How does an antibody hold a surface where exposed backbone, charged side chains and greasy patches lie side by side? Each asks for a different partner, and a polar group buried without one has given up its water for nothing. That is the problem posed by this site on an acyl-CoA thioesterase domain-containing protein from Henriciella sp. All structures and outcomes here are computed predictions that no experiment has tested.

The target sequence: MTKDAGLTDSLPDLQIKAPGDAVAKLPEGADESVLSALIIRAMQAHADSLAEARQARTVSVSLDMTGKPFAGGEVSLRSKVDRQTRTIIFMGGELCVQGDVIQKATAIFRLTEAG

The starting binder, an antibody Fv: VH: QVQLQQSGAELVKPGASVKLSCTPSGFKPKSIVVQWVKQRPEQGLEWIGRIYIQYNDEKYDPKFQGKATITADTSSNTAYLQLSSLTSEDTAVYYCASGDNKGYDDGDLGYWGQGTTVTVSS VL: DIEMTQSPSSLGVSVGEKVTMSCKSSQNLRDEYDDDIGLAWYQQKPGQSPKLLIYWADTRASGVPDRFTGTGSGTDFTLTISSVKAEDLAVYYCQQGFSGVPTFGAGTKLELK

Structure prediction before any mutation:
Amino acid sequence: MTKDAGLTDSLPDLQIKAPGDAVAKLPEGADESVLSALIIRAMQAHADSLAEARQARTVSVSLDMTGKPFAGGEVSLRSKVDRQTRTIIFMGGELCVQGDVIQKATAIFRLTEAG
Amino acid sequence: QVQLQQSGAELVKPGASVKLSCTPSGFKPKSIVVQWVKQRPEQGLEWIGRIYIQYNDEKYDPKFQGKATITADTSSNTAYLQLSSLTSEDTAVYYCASGDNKGYDDGDLGYWGQGTTVTVSS
Amino acid sequence: DIEMTQSPSSLGVSVGEKVTMSCKSSQNLRDEYDDDIGLAWYQQKPGQSPKLLIYWADTRASGVPDRFTGTGSGTDFTLTISSVKAEDLAVYYCQQGFSGVPTFGAGTKLELK
Repeated sequence: MTKDAGLTDSLPDLQIKAPGDAVAKLPEGADESVLSALIIRAMQAHADSLAEARQARTVSVSLDMTGKPFAGGEVSLRSKVDRQTRTIIFMGGELCVQGDVIQKATAIFRLTEAG
Repeated sequence: QVQLQQSGAELVKPGASVKLSCTPSGFKPKSIVVQWVKQRPEQGLEWIGRIYIQYNDEKYDPKFQGKATITADTSSNTAYLQLSSLTSEDTAVYYCASGDNKGYDDGDLGYWGQGTTVTVSS
Repeated sequence: DIEMTQSPSSLGVSVGEKVTMSCKSSQNLRDEYDDDIGLAWYQQKPGQSPKLLIYWADTRASGVPDRFTGTGSGTDFTLTISSVKAEDLAVYYCQQGFSGVPTFGAGTKLELK
């Protein structure tokens, strides 16, 4: 996606290992906005895998920084379904750098029929 | 035809562990959720936890953490419930169940296995 | 934890009678994001696995006879059998599927007189 080409060009590639399990390499000097973008993208990918033939549309996202310092290096992004109804996914996520949880997230997705 | 096939009855001694299996078949969705429910003799139903087989995404009722371990093998499409440090309180029928084939509610238990009886006896 | 309270604990009836049983939750089973009420009813006959009867408080599961009706909203729910048959001897459980940790009521045992 290149709609915000300048910012998107500087974002790390997100490697999806499995639904709810993603990694990226964080460049030196990356700030909290980069972390937020990564965990949002990771949670969206997880929700998309659960949606199958439907679409997972974001209803809300809440992000909490833990206050721990971080530097460049490998980033681990983990997410889990808290619960799922016929039309809603409630999801939690964590972003870790070198074993430290740097950011926690919750998200709500609505499942809508494609078309 | 949708089915949940469970492993056979277990007679085990206190302090041992047991591993029960549940194999879904006939389900259309890729993301099969298997839930485990305990029923002690002459008592009601207790939800233990669930797992999305394809994603290894498990969740437990807090009172079963440490007692129950839920896992899955995606290649055999099978979920497992392991019970550790067995006591007489673990004597029960253990059901696996899954959601209605018409939707994605993971709390609606539309399909049930036949149950596996675990008897803990000295 | 959402507590589910069923009453009565047991109920004796004759074939052809109308019966009702109650399920009350400790909190509302509907949120602003989902139109569906997270309340289900199950039937368990002696020696058998539970069977889903009603989901979303009022929707009959496939193959469930018309004599079974679920009603209610908020925290108060009712299962009604309009004309009991001998085959309805069972324990009936309500269950909330609203939270990430589903819970069951203690059950209402239906016995034929």

Binder residues carry H: for the heavy chain or L: for the light chain, and unprefixed residues belong to the target. Numbering runs sequentially along each chain, following no antibody scheme.

At the outset, CDR-H2 meets the target strand around K80 to Q84, and CDR-H1 reaches E52. CDR-H3 and the light chain surround R83 to R86, while L:Y33 rests on a hydrophobic patch that includes F90 and I108.

## Glutamine at H:50

Is the variant with R to Q at position H:50 going to bind the target worse? Yes, far worse, the prediction says.

H:R50, in CDR-H2, hydrogen-bonds to the backbone of V81. With glutamine, the binder has no reliable placement on the target. Glutamine can donate hydrogen bonds too, but it is shorter and uncharged, so arginine's reach or its charged tip probably matters.

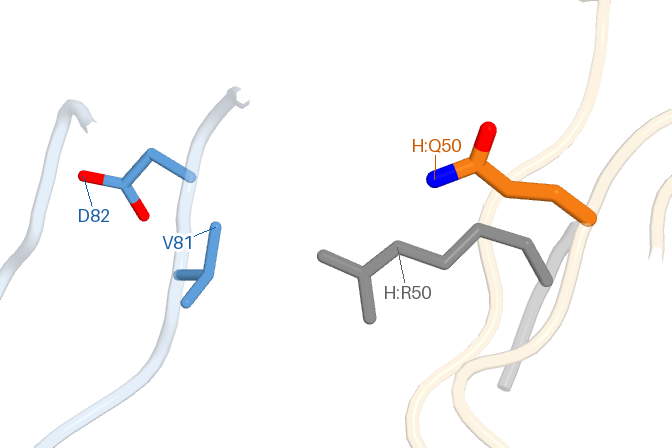
R to Q at H:50 beside V81 and D82, with the old side chain gray, the new one orange and target residues blue. Here and below, any dashes link polar atoms that lie close in one sampled model; only those that persist from model to model count as bonds in the text.

## Changes in three loops

Suppose we claim that S to N at position H:31, Y to L at H:104 and D to E at L:31 together impair recognition. True? No, predicted recognition improves, and this becomes the running best.

In CDR-H1, H:N31 keeps serine's hydrogen bonds to E52, packs against it, and adds a bond to the S49 backbone. In CDR-H3, H:L104 lies against Q84, where tyrosine only grazed R86. In CDR-L1, L:E31 retains the salt bridge to R83 and reaches F90, though L:D34 stops packing on T85. Extra reach at both positions 31 may help, but no single mutation can take the credit.

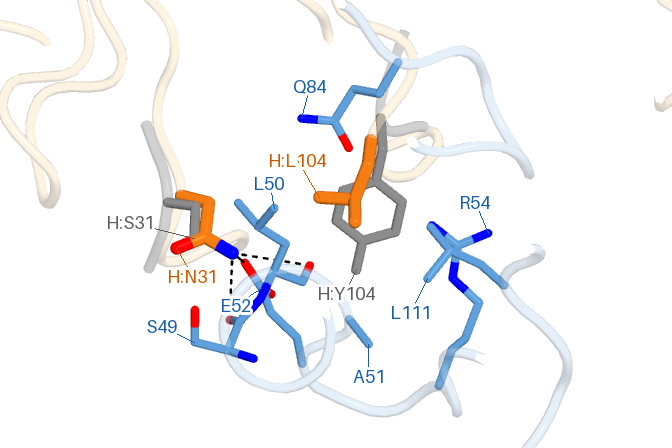
S to N at H:31 and Y to L at H:104, with target residues including S49, E52 and Q84.

## Isoleucine at H:29

What does P to I at position H:29 do to binding? Predicted binding becomes much weaker.

H:P29 only brushes E52, yet without it no convincing complex emerges. So slight a contact cannot explain that. Proline restricts the backbone, and it may hold CDR-H1 in the shape that presents H:N31.

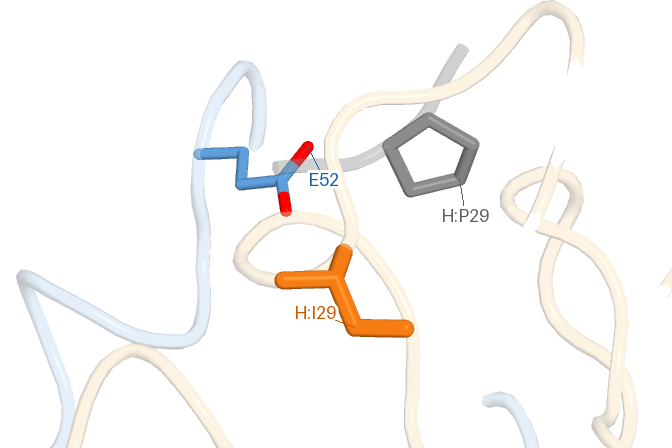
P to I at H:29 near E52, with the variant overlaid on the earlier design's pose.

## Across the light chain

With W to E at position L:56, F to M at L:98 and G to N at L:100, does the variant bind less or more avidly than the running best? Less avidly, by prediction.

In CDR-L2, L:E56 replaces tryptophan's packing on R86 with a salt bridge. In CDR-L3, L:M98 preserves the backbone bond to R83, and L:N100 stays at the fringe of D82 and R83. Farther away, H:N31 loses its backbone bond to E52, and H:Y55 its bond to the S49 backbone. An exposed salt bridge may be poor payment for a broad ring against arginine, although the three mutations cannot be separated.

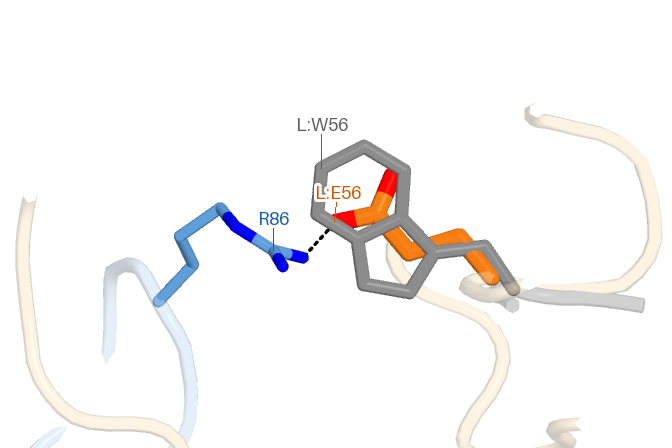
W to E at L:56 beside R86.

## Glutamate at H:57

Would you keep or drop D to E at position H:57? Drop it, since predicted binding suffers.

H:D57, in CDR-H2, packs on K80, forms a salt bridge with it and hydrogen-bonds to the V81 backbone. Glutamate keeps the packing and hydrogen bond but loses the bridge. The bridge from H:K59 to D82 also goes, as does a bond from H:N31 to E52. The charge is unchanged, so one extra methylene apparently upsets a closely spaced network.

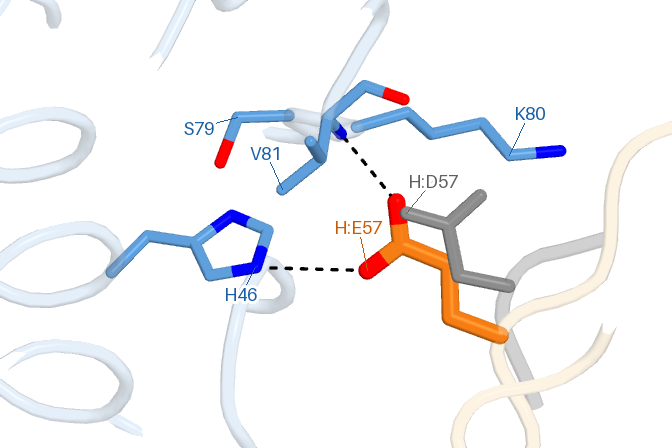
D to E at H:57, with target H46, S79, K80 and V81.

## Glutamate at H:106

Weaker or stronger: the binder with D to E at position H:106? Neither, as predicted binding is about the same.

This CDR-H3 residue packs on Q84 and pairs with it backbone to backbone. Glutamate preserves both contacts and adds a hydrogen bond to the Q84 backbone, with no evident benefit. A contact made through the main chain plausibly cares little about side-chain length. Aspartate stays.

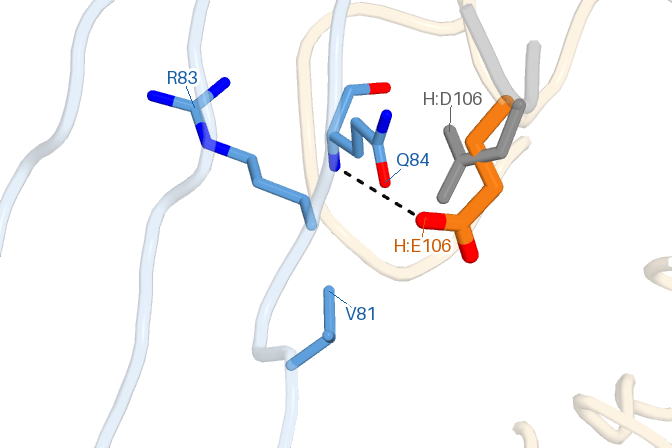
D to E at H:106, with V81, R83 and Q84.

## Tyrosine at H:106

Will D to Y at position H:106 make binding worse? No, it is predicted to be better, and we carry tyrosine forward.

The aspartate's contacts with Q84 disappear, and the ring lies against T85 and R86. Meanwhile H:Y55 gains packing on target H46 and S49 and moves its hydrogen bond from the backbone of S49 to the side chain, while L:E31 leaves F90. The ring may suit arginine's flat face, but the gain could also come from this wider resettling.

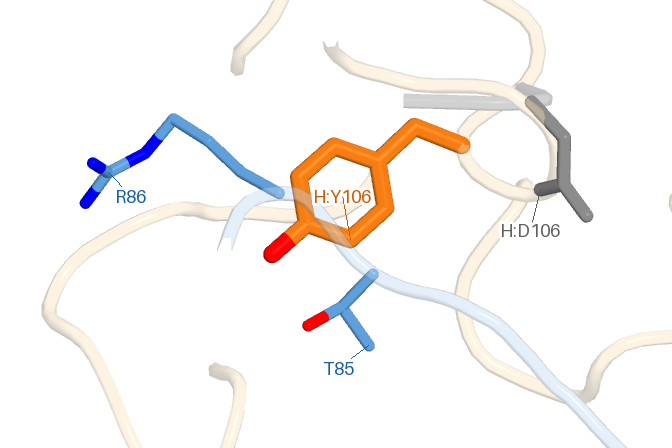
D to Y at H:106 with T85 and R86, the old binder overlaid on the new pose.

## Two tyrosines

True or false: Y to S at position H:52 with Y to F at L:33 would impair recognition? True, and severely so in the prediction.

H:Y52, in CDR-H2, packs on target L50 and V81 and hydrogen-bonds to Q84. L:Y33 covers I88, F90 and I108 while its backbone bonds to R110. The variant finds no dependable pose. Serine discards a whole ring and phenylalanine only a hydroxyl, which makes H:52 the natural suspect, but either could be responsible.

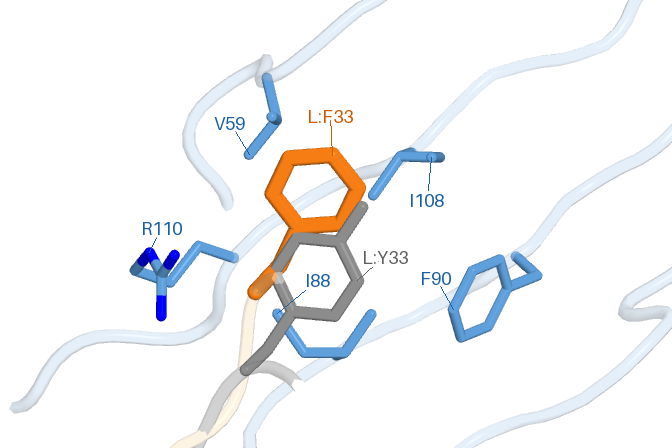
Y to F at L:33, with V59, I88, F90, I108 and R110.

## At the edge of the interface

What follows from Q to R at position H:54 together with N to L at H:101? Binding is predicted to strengthen, and both join the running best.

Neither original residue touches the target steadily. Afterwards H:R54, in CDR-H2, just skims P19 and S49, and H:L101, in CDR-H3, still makes no lasting contact. Elsewhere, H:N31 gains packing on target L50 and a bond to its backbone, and H:Y106 shifts from T85 and R86 to Q84. The effect looks indirect, perhaps through how the loops sit.

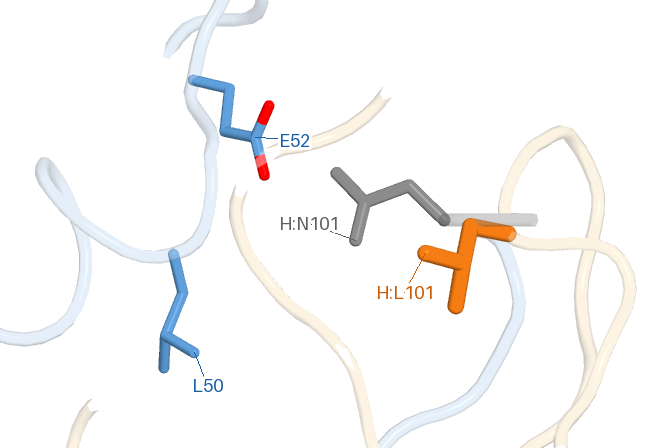
N to L at H:101, with target L50 and E52.

## CDR-H2 and CDR-L3

Can you tell whether R to K at position H:50, E to L at H:58 and G to A at L:100 give less or more avid binding than the running best? Far less avid, according to the prediction.

Previously H:R50 bonds to the V81 backbone, the backbone of H:E58 bonds to K80, and L:G100 sits lightly beside D82 and R83. Now no trustworthy pose remains. Lysine keeps the charge but lacks arginine's flat array of donors, a possible cause, though the lost acid or added methyl could also contribute.

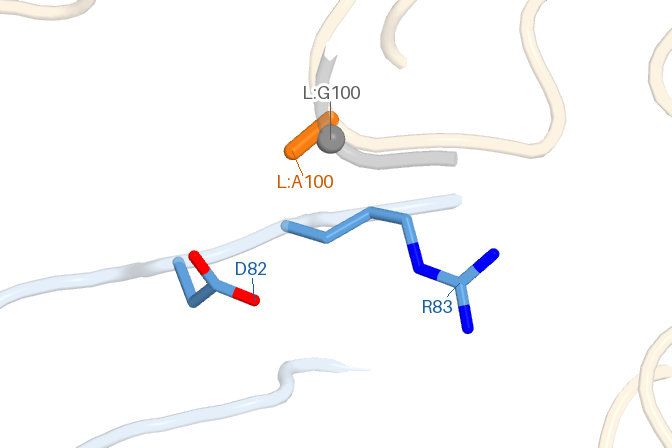
G to A at L:100 near D82 and R83.

## Tyrosine at H:50

Keep or drop R to Y at position H:50? Drop it, because predicted binding falls sharply.

Tyrosine offers bulk and a hydroxyl in place of the group that bonds to the V81 backbone, yet the binder cannot be placed with confidence. Since glutamine also fails on its own, the position seems to need arginine's particular combination of length, charge and donor geometry.

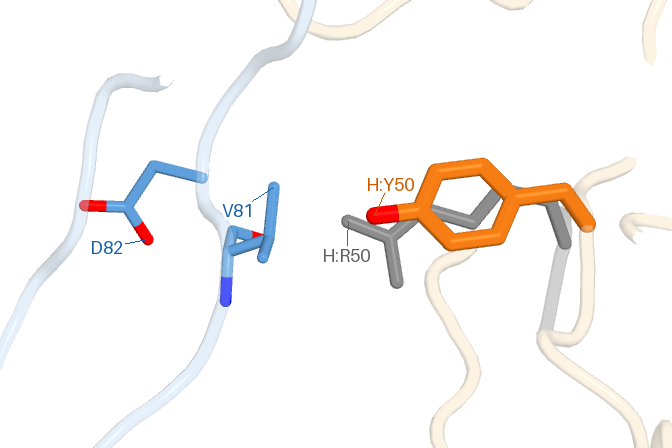
R to Y at H:50 beside V81 and D82.

## Three contact residues

Weaker or stronger: N to I at position H:31, D to E at H:57 and Y to I at L:33? Much weaker, the model predicts.

No settled complex is found. Isoleucine cannot make the side-chain hydrogen bonds that H:N31 offers around S49 to E52, and it has less surface than L:Y33 for the hydrophobic patch. Glutamate at H:57 has already cost the K80 bridge when tried alone. All three may contribute.

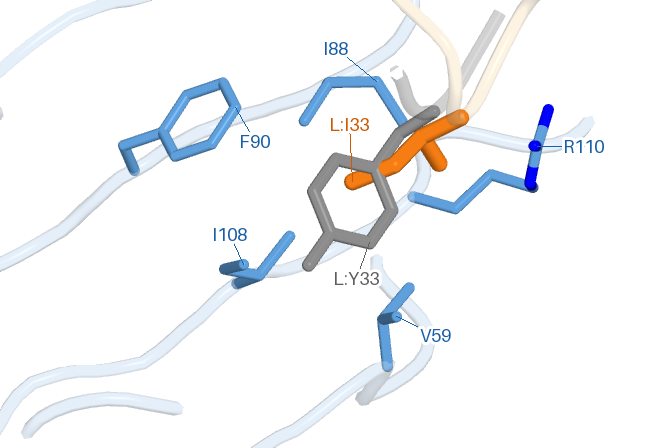
Y to I at L:33, with V59, I88, F90, I108 and R110.

## Serine at H:55

Is Y to S at position H:55 going to bind worse? No, predicted binding improves, so serine is kept.

The CDR-H2 tyrosine packs on target P19, H46, S49 and L50 and hydrogen-bonds to the last two. Serine retains only P19, on which H:R54 now packs too. H:N31 loses its bond to the L50 backbone and its packing on E52. These mostly lost contacts do not explain the gain, though a small residue may let the loop sit with less strain.

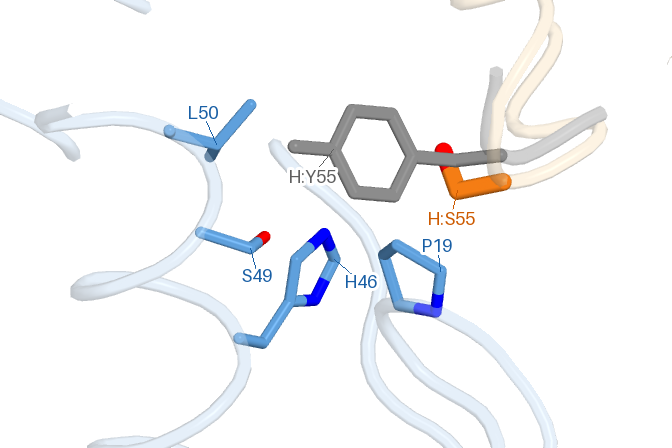
Y to S at H:55, with target P19, H46, S49 and L50.

## Proline, aspartate and tyrosine

Someone says that P to D at position H:29, D to R at H:57 and Y to F at L:33 would impair recognition. True? Yes, the predicted loss is large.

The variant has no credible pose. It gives up the proline beside E52, puts a positive charge where aspartate paired with K80, and strips the hydroxyl from the ring on the hydrophobic patch. Repulsion and a loosened CDR-H1 are both plausible, so we cannot single out phenylalanine.

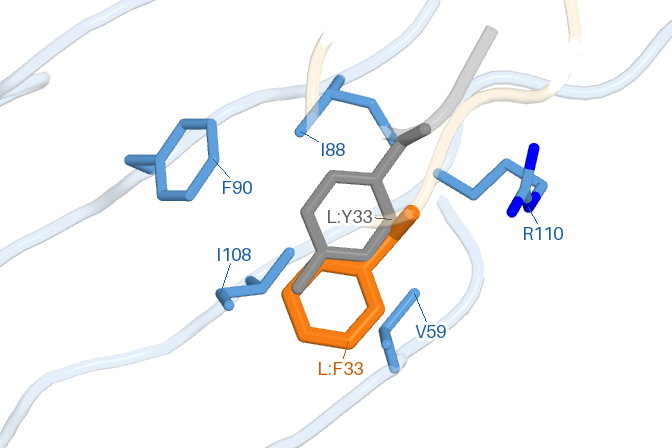
Y to F at L:33 among V59, I88, F90, I108 and R110.

## What this target wants

The best design overall is the variant that introduces H:S55. It also carries H:N31, H:R54, H:L101, H:L104, H:Y106 and L:E31, and is predicted to bind far better than the start, with a confidently modelled interface.

Its sequence: VH: QVQLQQSGAELVKPGASVKLSCTPSGFKPKNIVVQWVKQRPEQGLEWIGRIYIRSNDEKYDPKFQGKATITADTSSNTAYLQLSSLTSEDTAVYYCASGDLKGLDYGDLGYWGQGTTVTVSS VL: DIEMTQSPSSLGVSVGEKVTMSCKSSQNLREEYDDDIGLAWYQQKPGQSPKLLIYWADTRASGVPDRFTGTGSGTDFTLTISSVKAEDLAVYYCQQGFSGVPTFGAGTKLELK

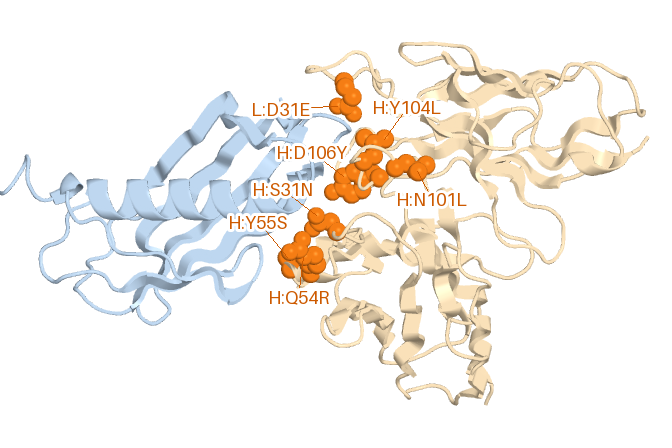
The whole final complex, with the target pale blue, the binder pale orange and side chains that differ from the start as orange spheres.

The predictions favor a precise polar fit along K80 to D82: arginine at H:50 for the V81 backbone and the short acid at H:57 for K80, accompanied by H:E58 and H:K59. They also favor proline at H:29, with H:N31 supplying hydrogen bonds to S49 and E52.

The preferred design sets acids at L:31 and L:36 against R83 and R86. Its aromatic rings at H:52, L:33 and L:56 cover target L50 and V81, the F90 patch, and R86 respectively, although none was changed alone. Small serine is favored over tyrosine at H:55, and tyrosine over an acid at H:106, even though H:Y106 has no steady contact in the final model.

The predictions argue against replacing H:R50 or H:P29 and against lengthening H:D57. Nor do they favor adding contacts for their own sake, since an extra hydrogen bond can bring nothing and a smaller side chain can do better.